Designing a minibinder against an IPExxxVDY family protein

A phenylalanine on a helix of the target offers its ring to the binder, with a histidine one turn away and a stretch of loop nearby. The target is an IPExxxVDY family protein from Cloacibacterium, possibly a single domain of it, and the binder has 64 residues.

Target sequence: MLKNKKIFLDLEDDEPMDIGLLRLAKKLPDHEIFFEINKINPFQFVRTDDLKIKQFCFTKFEGYHKETKNCYSIVSNKSAPLRKKTDNELFAQTEEIKFLMPKNKDVDYIIYAKDSFKDFSLILLPENIMFQIQDFSLQPNSELYKLINYYE

Starting binder: MLEVRVEKEDGKLRIYIQMKNLELGFIYSEEEAEELLEFLGRFEDPEIKEAYERLKKALEEVRQ

Folding the sequences together gives this model.
Amino acid sequence: MLKNKKIFLDLEDDEPMDIGLLRLAKKLPDHEIFFEINKINPFQFVRTDDLKIKQFCFTKFEGYHKETKNCYSIVSNKSAPLRKKTDNELFAQTEEIKFLMPKNKDVDYIIYAKDSFKDFSLILLPENIMFQIQDFSLQPNSELYKLINYYE
Amino acid sequence: MLEVRVEKEDGKLRIYIQMKNLELGFIYSEEEAEELLEFLGRFEDPEIKEAYERLKKALEEVRQ
Repeated sequence: MLKNKKIFLDLEDDEPMDIGLLRLAKKLPDHEIFFEINKINPFQFVRTDDLKIKQFCFTKFEGYHKETKNCYSIVSNKSAPLRKKTDNELFAQTEEIKFLMPKNKDVDYIIYAKDSFKDFSLILLPENIMFQIQDFSLQPNSELYKLINYYE
Repeated sequence: MLEVRVEKEDGKLRIYIQMKNLELGFIYSEEEAEELLEFLGRFEDPEIKEAYERLKKALEEVRQ
């Protein structure tokens, strides 16, 4: 007797993805946060090209743990705000912001590992500025899953 | 060995700083680069002070 969920779980392309959710205890800019993270880790996160969805940009940092060969990406959940510059519109001066995980707007950063062993406990976090990483199972039908798996 | 590099790329600044036990890599607007410089300027550590001075000089050179 086969259940539909078990059949879909056997498909390689449809399996959930494990990611990490990071929440700040303290609001700091990226360079201060990653300065503190890099101070206590045996590997270093450095900013790379932004993750882009249409016109929205999300800051991304990459780190390589040489001994375990884990390659981690940490990306902002919240995009840089977009501002329209037009002199002809009365309502054109609003800022637009997007979230990678709009149901979880309290999350500040998302951690993922592409083609690497997924052990987020290897990343040491400064307890005075952030909470423990929350493990999260990202479903195949989400936009973020598609972005990480197919477009990065 | 201390290394500081700044390169202008498509209206942004690619900044790389390598200290003895700390590596920092950033891609910034000019405003964000000034915030980084101000942050580094808060430290008493001699290596960070030298990184601050080299970053300040490199940012000035890129603006010419």

All structures and outcomes here are computed predictions, and none has been checked by experiment.

The phenylalanine is target Phe35 and the histidine is target His31. In the starting model, the binder's third strand runs along the site, making backbone hydrogen bonds to target Asn38, Gln44 and Arg47, while its first helix lies against target His31, Glu32 and Phe35. Every change is made in the binder, and each mutant is built from and compared with the running best, initially the starting design.

Imagine a binder that differs from the running best only by L24I + L36T. How would its predicted affinity compare?

Result: Lower. Binder Leu24, on the third strand, rests against target Phe35, and binder Leu36, on the first helix, against target His31. The mutant cannot be placed reliably on the target. Reshaping one hydrophobic contact while shrinking the other may loosen the fit, but this pair cannot show which change matters.

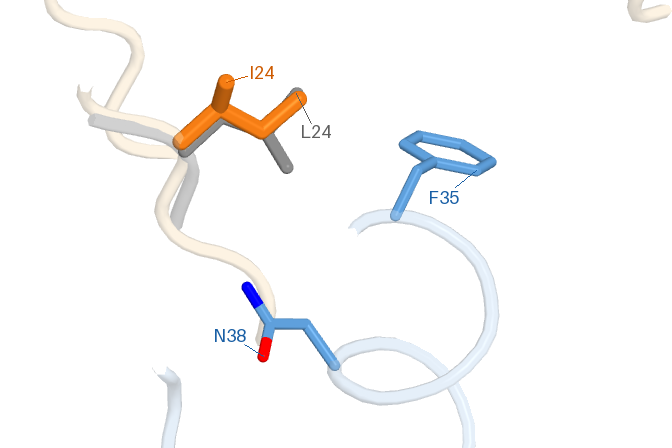
L24I near target Phe35 and Asn38, with the old side chain gray, the new one orange and target residues blue. These views use one predicted model apiece and draw its polar contacts as dashes; the discussion ignores those that don't recur across predictions.

Is predicted binding worse or better with L36E?

Result: Worse. The model finds no dependable binding arrangement. Glutamate puts a charge where leucine covers target His31, close in sequence to the acidic target residues Asp30 and Glu32. This spot probably suits a nonpolar side chain better.

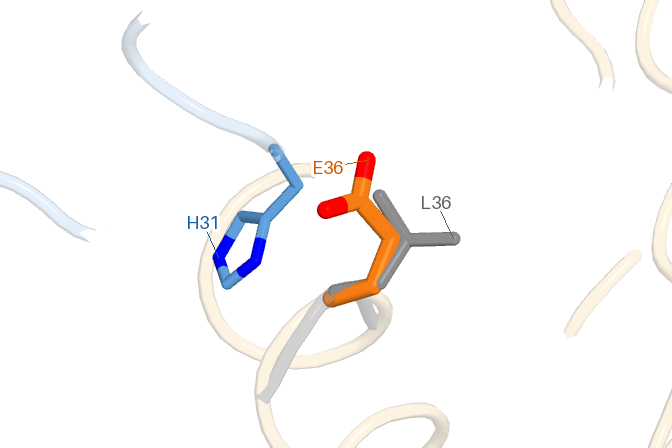
L36E beside target His31, with the mutant laid onto the earlier design's pose.

Is the R42K mutant likely to gain or lose affinity?

Result: Likely neither; predicted affinity holds. Binder Arg42, on the first helix, forms a salt bridge with target Glu32. Lysine keeps the charge but makes no lasting contact, so that bridge appears to contribute little. The running best keeps its arginine.

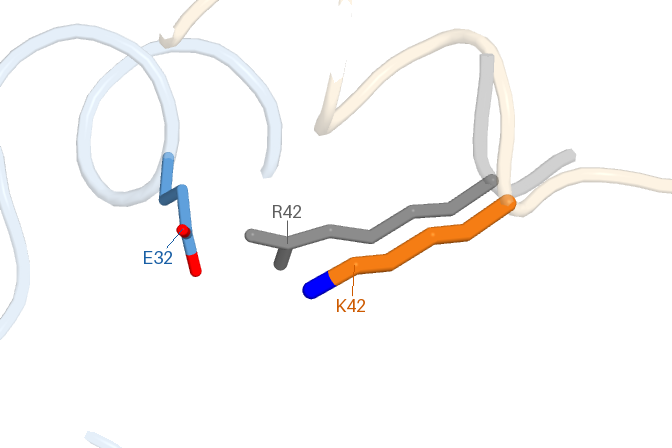
R42K with target Glu32.

Would the E23T mutant be preferred over the running best?

Result: Yes, it is predicted to bind far better. On the third strand, threonine keeps the glutamate's backbone hydrogen bonds to target Asn38 and Gln44 and its packing on Gln44, though not on Val46 in this model. Further along, binder Ile27 now leans on target Arg47, and binder Tyr28 hydrogen-bonds to target His31, including its backbone. Threonine branches at its beta carbon, a shape that favors strands, so it may steady this whole edge. E23T is carried forward.

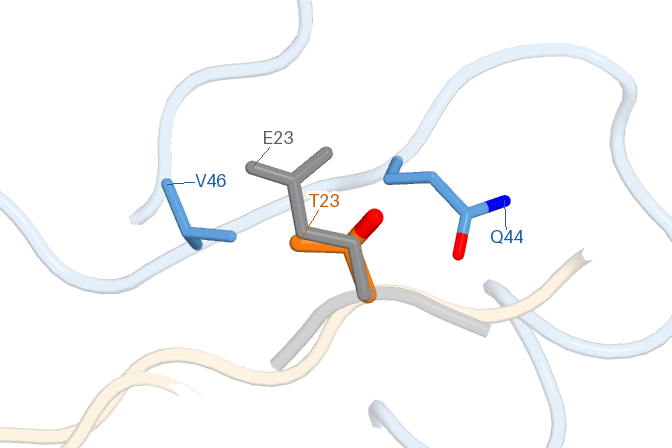
E23T with target Gln44 and Val46.

Is predicted binding gained or reduced with F26I?

Result: Greatly reduced. Binder Phe26, in the middle of the third strand, packs against target His31 and Phe61. Isoleucine touches target His31 and Arg47 but misses Phe61. Binder Tyr28 also loses its hydrogen bonds to target His31, and binder Arg42 its salt bridge. The ring's reach and flat face seem necessary to fill this space.

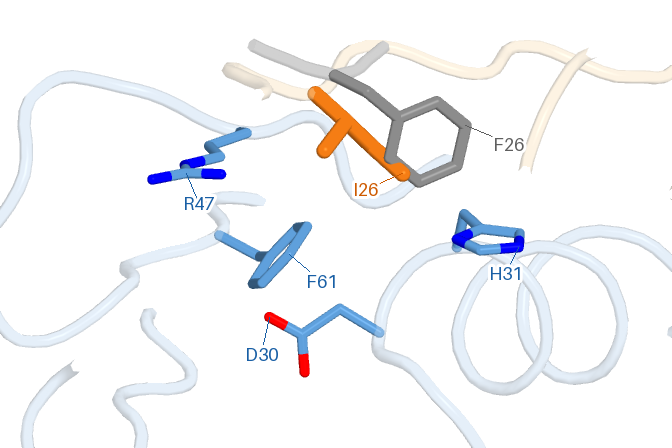
F26I among target Asp30, His31, Arg47 and Phe61.

How does F39E + F43L rate in the model: helps, hurts or neutral?

Result: Hurts badly. Binder Phe39, on the first helix, spans target His31, Glu32 and Phe35, and binder Phe43, in the following loop, also meets target Phe35. Without both rings, no convincing complex emerges. A new negative charge near target Glu32 is a plausible cause, though neither change is isolated.

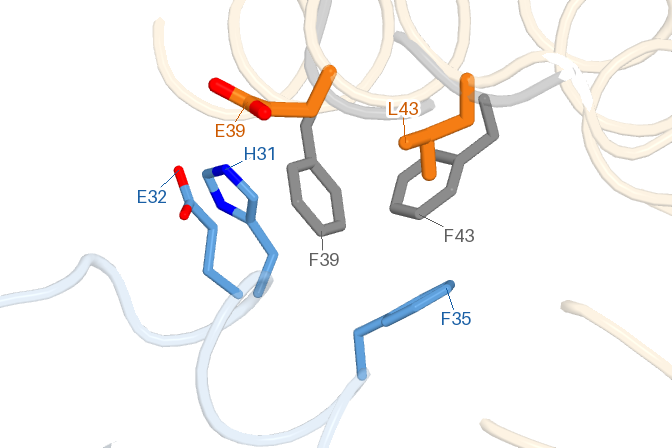
F39E + F43L near target His31, Glu32 and Phe35, with the mutant laid onto the earlier design's pose.

Suppose the only difference from the running best is E7K. How would predicted affinity compare?

Result: Higher. Neither glutamate nor lysine at this position on the binder's first strand makes a steady contact with the target, so the interface does not explain the gain. The charge reversal might act through the binder's fold or overall charge. E7K joins E23T in the running best.

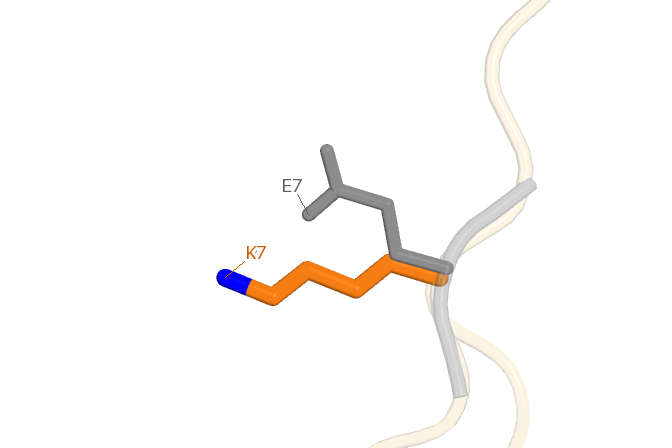
E7K, with no target residue close enough to be drawn.

Is binding expected to be worse or better with E38A + F43H?

Result: Neither; about unchanged. Binder position 38, on the first helix, stays clear of the target as either glutamate or alanine. Histidine at binder position 43 packs on target Phe35 as the phenylalanine does. Neither change is kept.

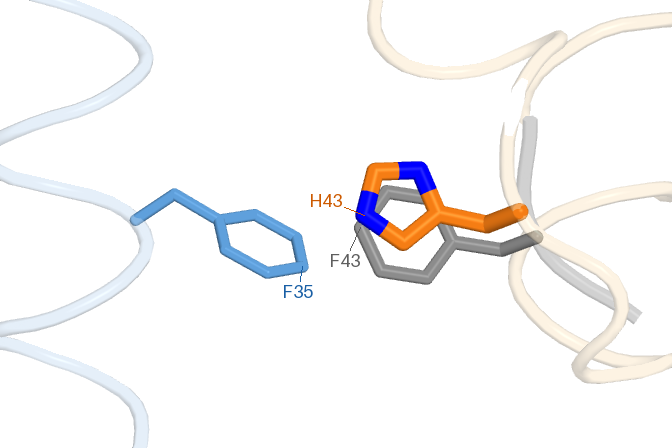
The F43H change of this pair, with target Phe35.

Is F43H alone likely to gain or lose affinity?

Result: Likely neither; the prediction is again comparable. Histidine preserves the contact with target Phe35, suggesting that a smaller, more polar ring serves in this loop. It also suggests that E38A has little effect in the previous mutant. The running best stands.

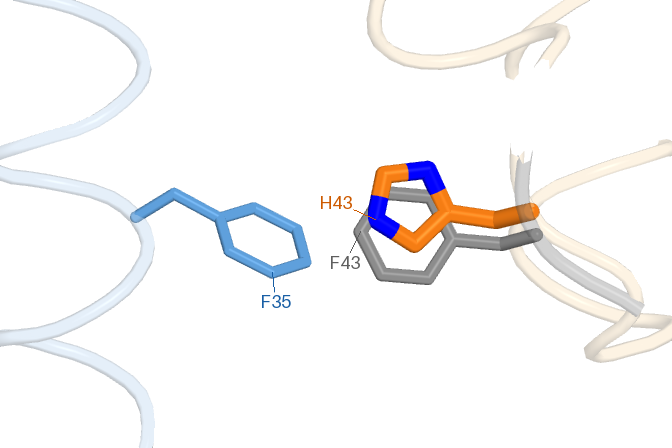
F43H with target Phe35.

Would Y16L be preferred over the running best for engaging the target?

Result: No, the running best is predicted to bind far better. Neither tyrosine nor leucine at this second-strand position has a stable target contact. Binder Thr23 loses the packing on target Val46 that it shows in the current running best, but that hardly explains so large a drop. The tyrosine may support the binder's own sheet.

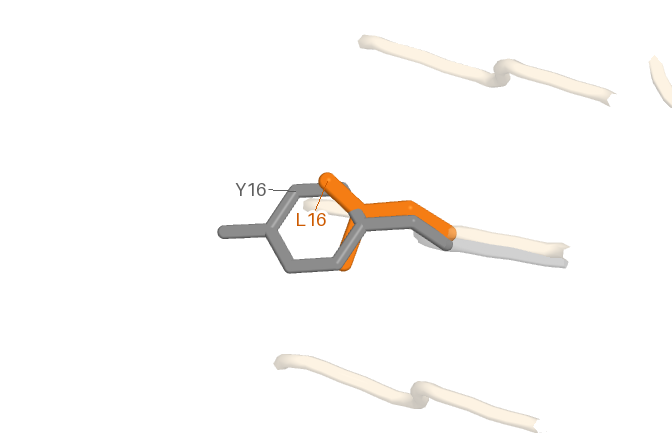
Y16L, with no target residue close enough to be drawn.

Is modelled binding gained or reduced with E35A?

Result: Sharply reduced. Binder Glu35, on the first helix, only grazes target His31, as does alanine. The differences lie elsewhere: binder Arg14 loses its salt bridge to target Asp49, binder Thr23 leaves target Val46, and binder Ile27 shifts from target Arg47 to Thr48. Binder Lys12 also comes close to the like-charged target Arg47. The glutamate may indirectly help set how the binder sits.

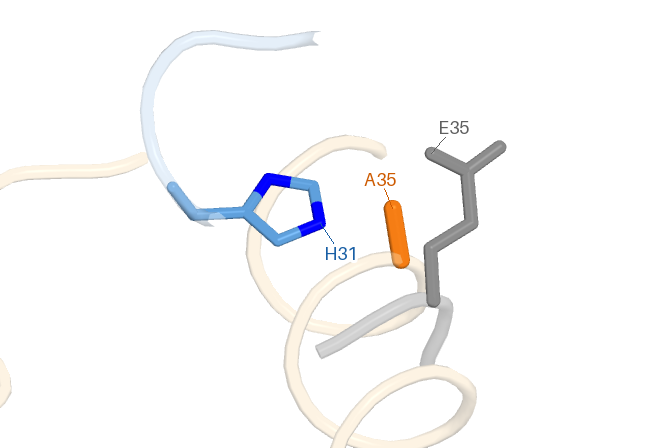
E35A with target His31.

Does E35L + L36Q help, hurt or leave the prediction alone?

Result: Hurts greatly. These neighbors on the binder's first helix face target His31, and replacing them leaves the binder without a well-defined position. The pair removes the acid at 35 and makes 36 polar. Both agree with earlier losses at these positions, but their shares cannot be separated.

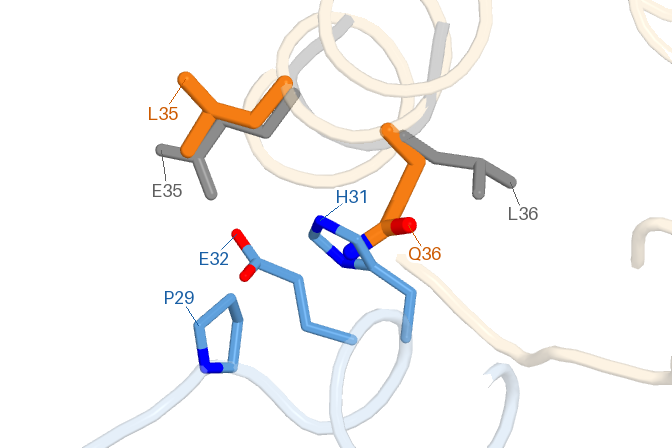
E35L + L36Q near target Pro29, His31 and Glu32, with the mutant laid onto the earlier design's pose.

Picture the running best with just E30D added. How would its predicted affinity compare?

Result: Much lower. Binder position 30, on the first helix, has no steady target contact with either acid. Yet the binder loses Arg14's bridge to target Asp49, Thr23's packing on target Val46 and Tyr28's bond to the backbone of target His31. Aspartate is shorter and generally less suited to helices, but the contacts do not reveal why the effect spreads so far.

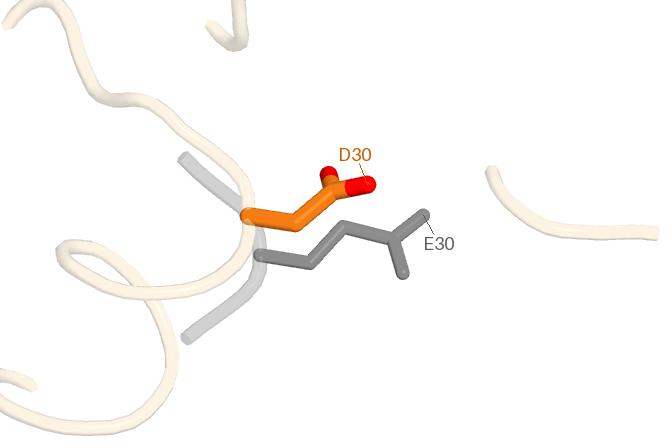
E30D, with no target residue close enough to be drawn.

Is computed binding worse or better with N21L + L24F?

Result: Far worse. Binder Asn21, in the loop before the third strand, brushes target Asn38 and Gln44, while binder Leu24 sits on target Phe35. The mutant has no trustworthy docked structure. A bulky ring at 24 could crowd the site, although the loop change may contribute.

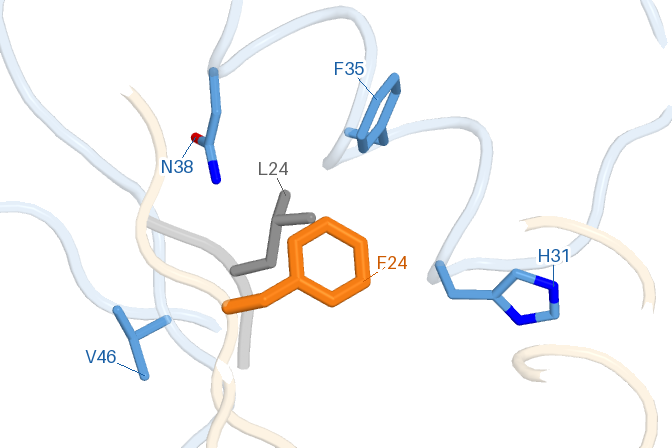
The L24F change of this pair, among target His31, Phe35, Asn38 and Val46.

Is L24I on its own likely to gain or lose affinity?

Result: Likely to lose a great deal. Isoleucine still packs on target Phe35, but binder Arg14 loses its bridge to target Asp49 and binder Tyr28 its hydrogen bonds to target His31. Leucine and isoleucine are the same size, so shape is the probable issue: branching next to the backbone may nudge the strand out of place.

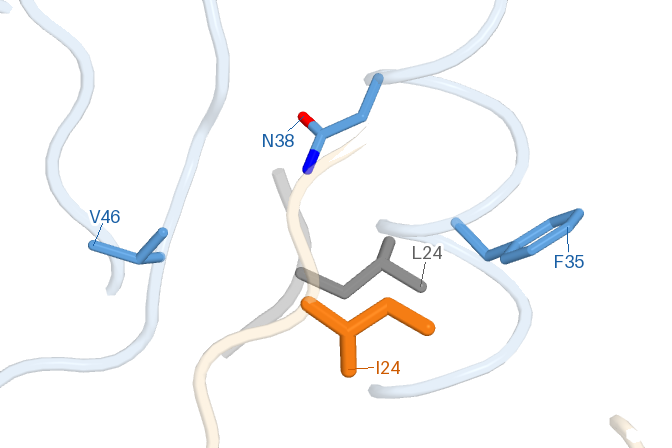
L24I with target Phe35, Asn38 and Val46.

Would the L22F mutant be preferred over the running best?

Result: No, the running best has much stronger predicted binding. Binder Leu22, in the loop leading into the third strand, nestles against target Phe35, Asn38 and Lys39. With phenylalanine, the model cannot settle on a binding mode. The ring may be too large or rigid for this niche.

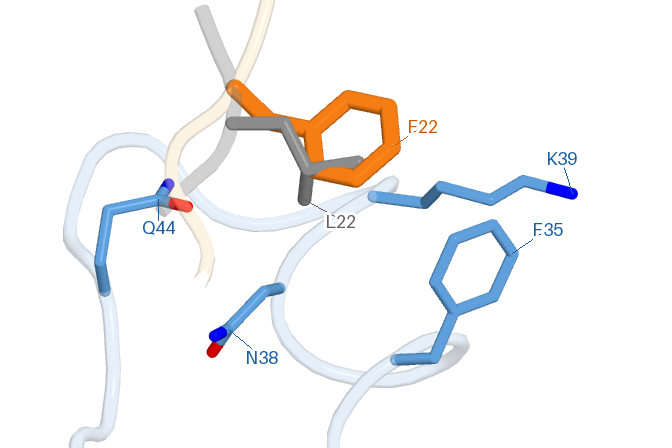
L22F among target Phe35, Asn38, Lys39 and Gln44.

Is predicted binding gained or reduced with L22N?

Result: Heavily reduced. Asparagine still touches target Phe35 and adds hydrogen bonds to its backbone and to target Asn38, but gives up leucine's packing on target Asn38 and Lys39. Binder Ile48, on the second helix, parts from target Phe35, and the binder's Arg14 salt bridge and Tyr28 bond to the target His31 backbone disappear. New hydrogen bonds apparently cannot replace a well-fitted hydrophobic side chain here.

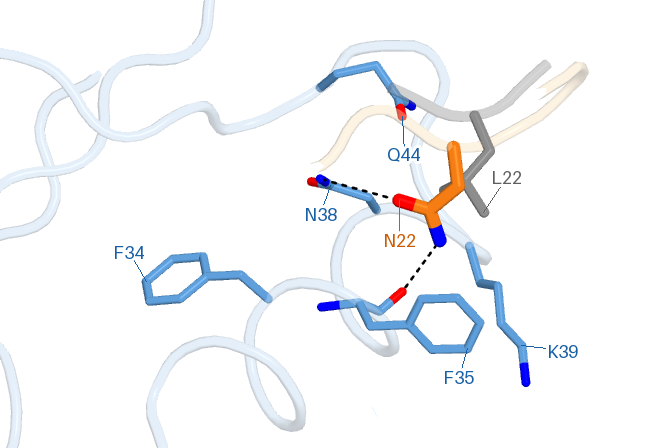
L22N among target Phe34, Phe35, Asn38, Lys39 and Gln44.

How does N21R + Y28K rate for predicted binding: helps, hurts or neutral?

Result: Helps. In the binder's loop, Arg21 only skims target Gln44, without the asparagine's light touch on Asn38. On the third strand, Lys28 gives up the tyrosine's bond to the backbone of target His31, but still packs on and hydrogen-bonds to that residue and adds a salt bridge to target Asp30. Binder Arg14 gains a bond to the backbone of target Arg47, and binder Phe26 now meets target Asp30. Charge pairing is a plausible reason, though neither change is tested alone. Both are carried forward.

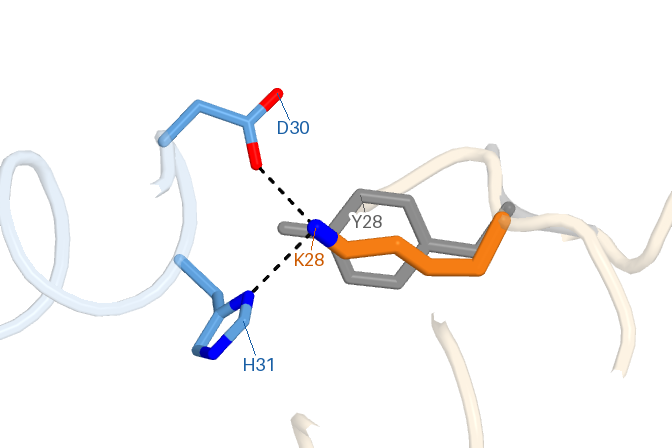
The Y28K change of this pair, with target Asp30 and His31.

Imagine a binder that differs from the running best only by T23I. How would its predicted affinity compare?

Result: Comparable. Isoleucine keeps the backbone hydrogen bonds to target Asn38 and Gln44 and the packing on Gln44, while losing contact with target Val46. Both side chains are beta-branched, which fits the idea that strand preference matters more here than threonine's hydroxyl. Threonine stays.

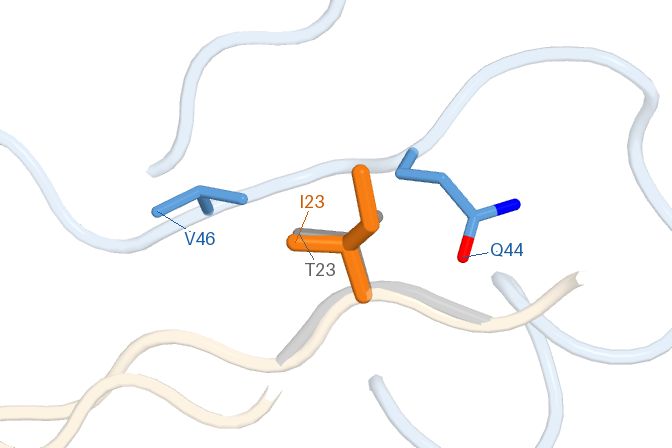
T23I with target Gln44 and Val46.

The best design overall carries E7K + N21R + E23T + Y28K. It is predicted to bind far better than the start, and its interface is modelled with confidence.

Final binder: MLEVRVKKEDGKLRIYIQMKRLTLGFIKSEEEAEELLEFLGRFEDPEIKEAYERLKKALEEVRQ

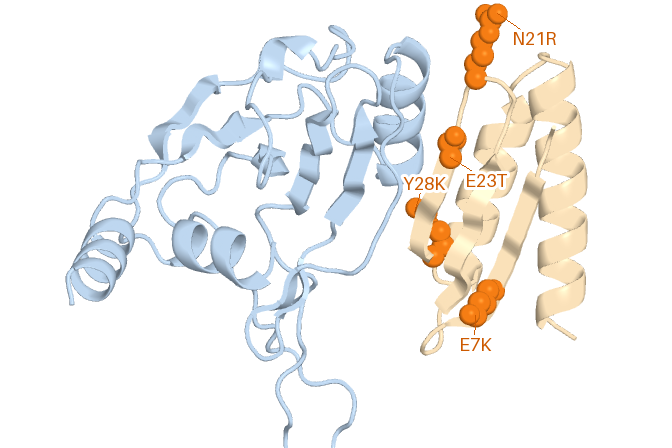
The whole final complex, with the target pale blue, the binder pale orange and the side chains that differ from the start shown as orange spheres.

What does this target want from a binder?

The predictions favor a strand held against the site by backbone hydrogen bonds, from binder position 23 to target Asn38 and Gln44 and from binder Gly25 to target Arg47. Position 23 does best with a beta-branched residue, threonine or isoleucine. Around target Phe35, they favor leucine at binder positions 22 and 24, with binder Phe39, Ile48 and a ring at 43, phenylalanine or histidine, completing the cover. Around target His31, they favor binder Leu36 and an aromatic Phe26 that reaches target Phe61.

At the edges, the favored design pairs binder Arg14 with target Asp49 and binder Lys28 with target Asp30, though Lys28 is supported only together with Arg21. The bridge to target Glu32 seems dispensable, and lysine is favored over glutamate at binder position 7 without a direct contact.

The predictions argue against reshaping binder Leu22, Leu24 or Phe26, and against polar replacements at 22 or 36. They also caution against treating binder Tyr16, Glu30 and Glu35 as free positions: these have little or no contact with the target, yet even modest changes there cost much of the predicted binding.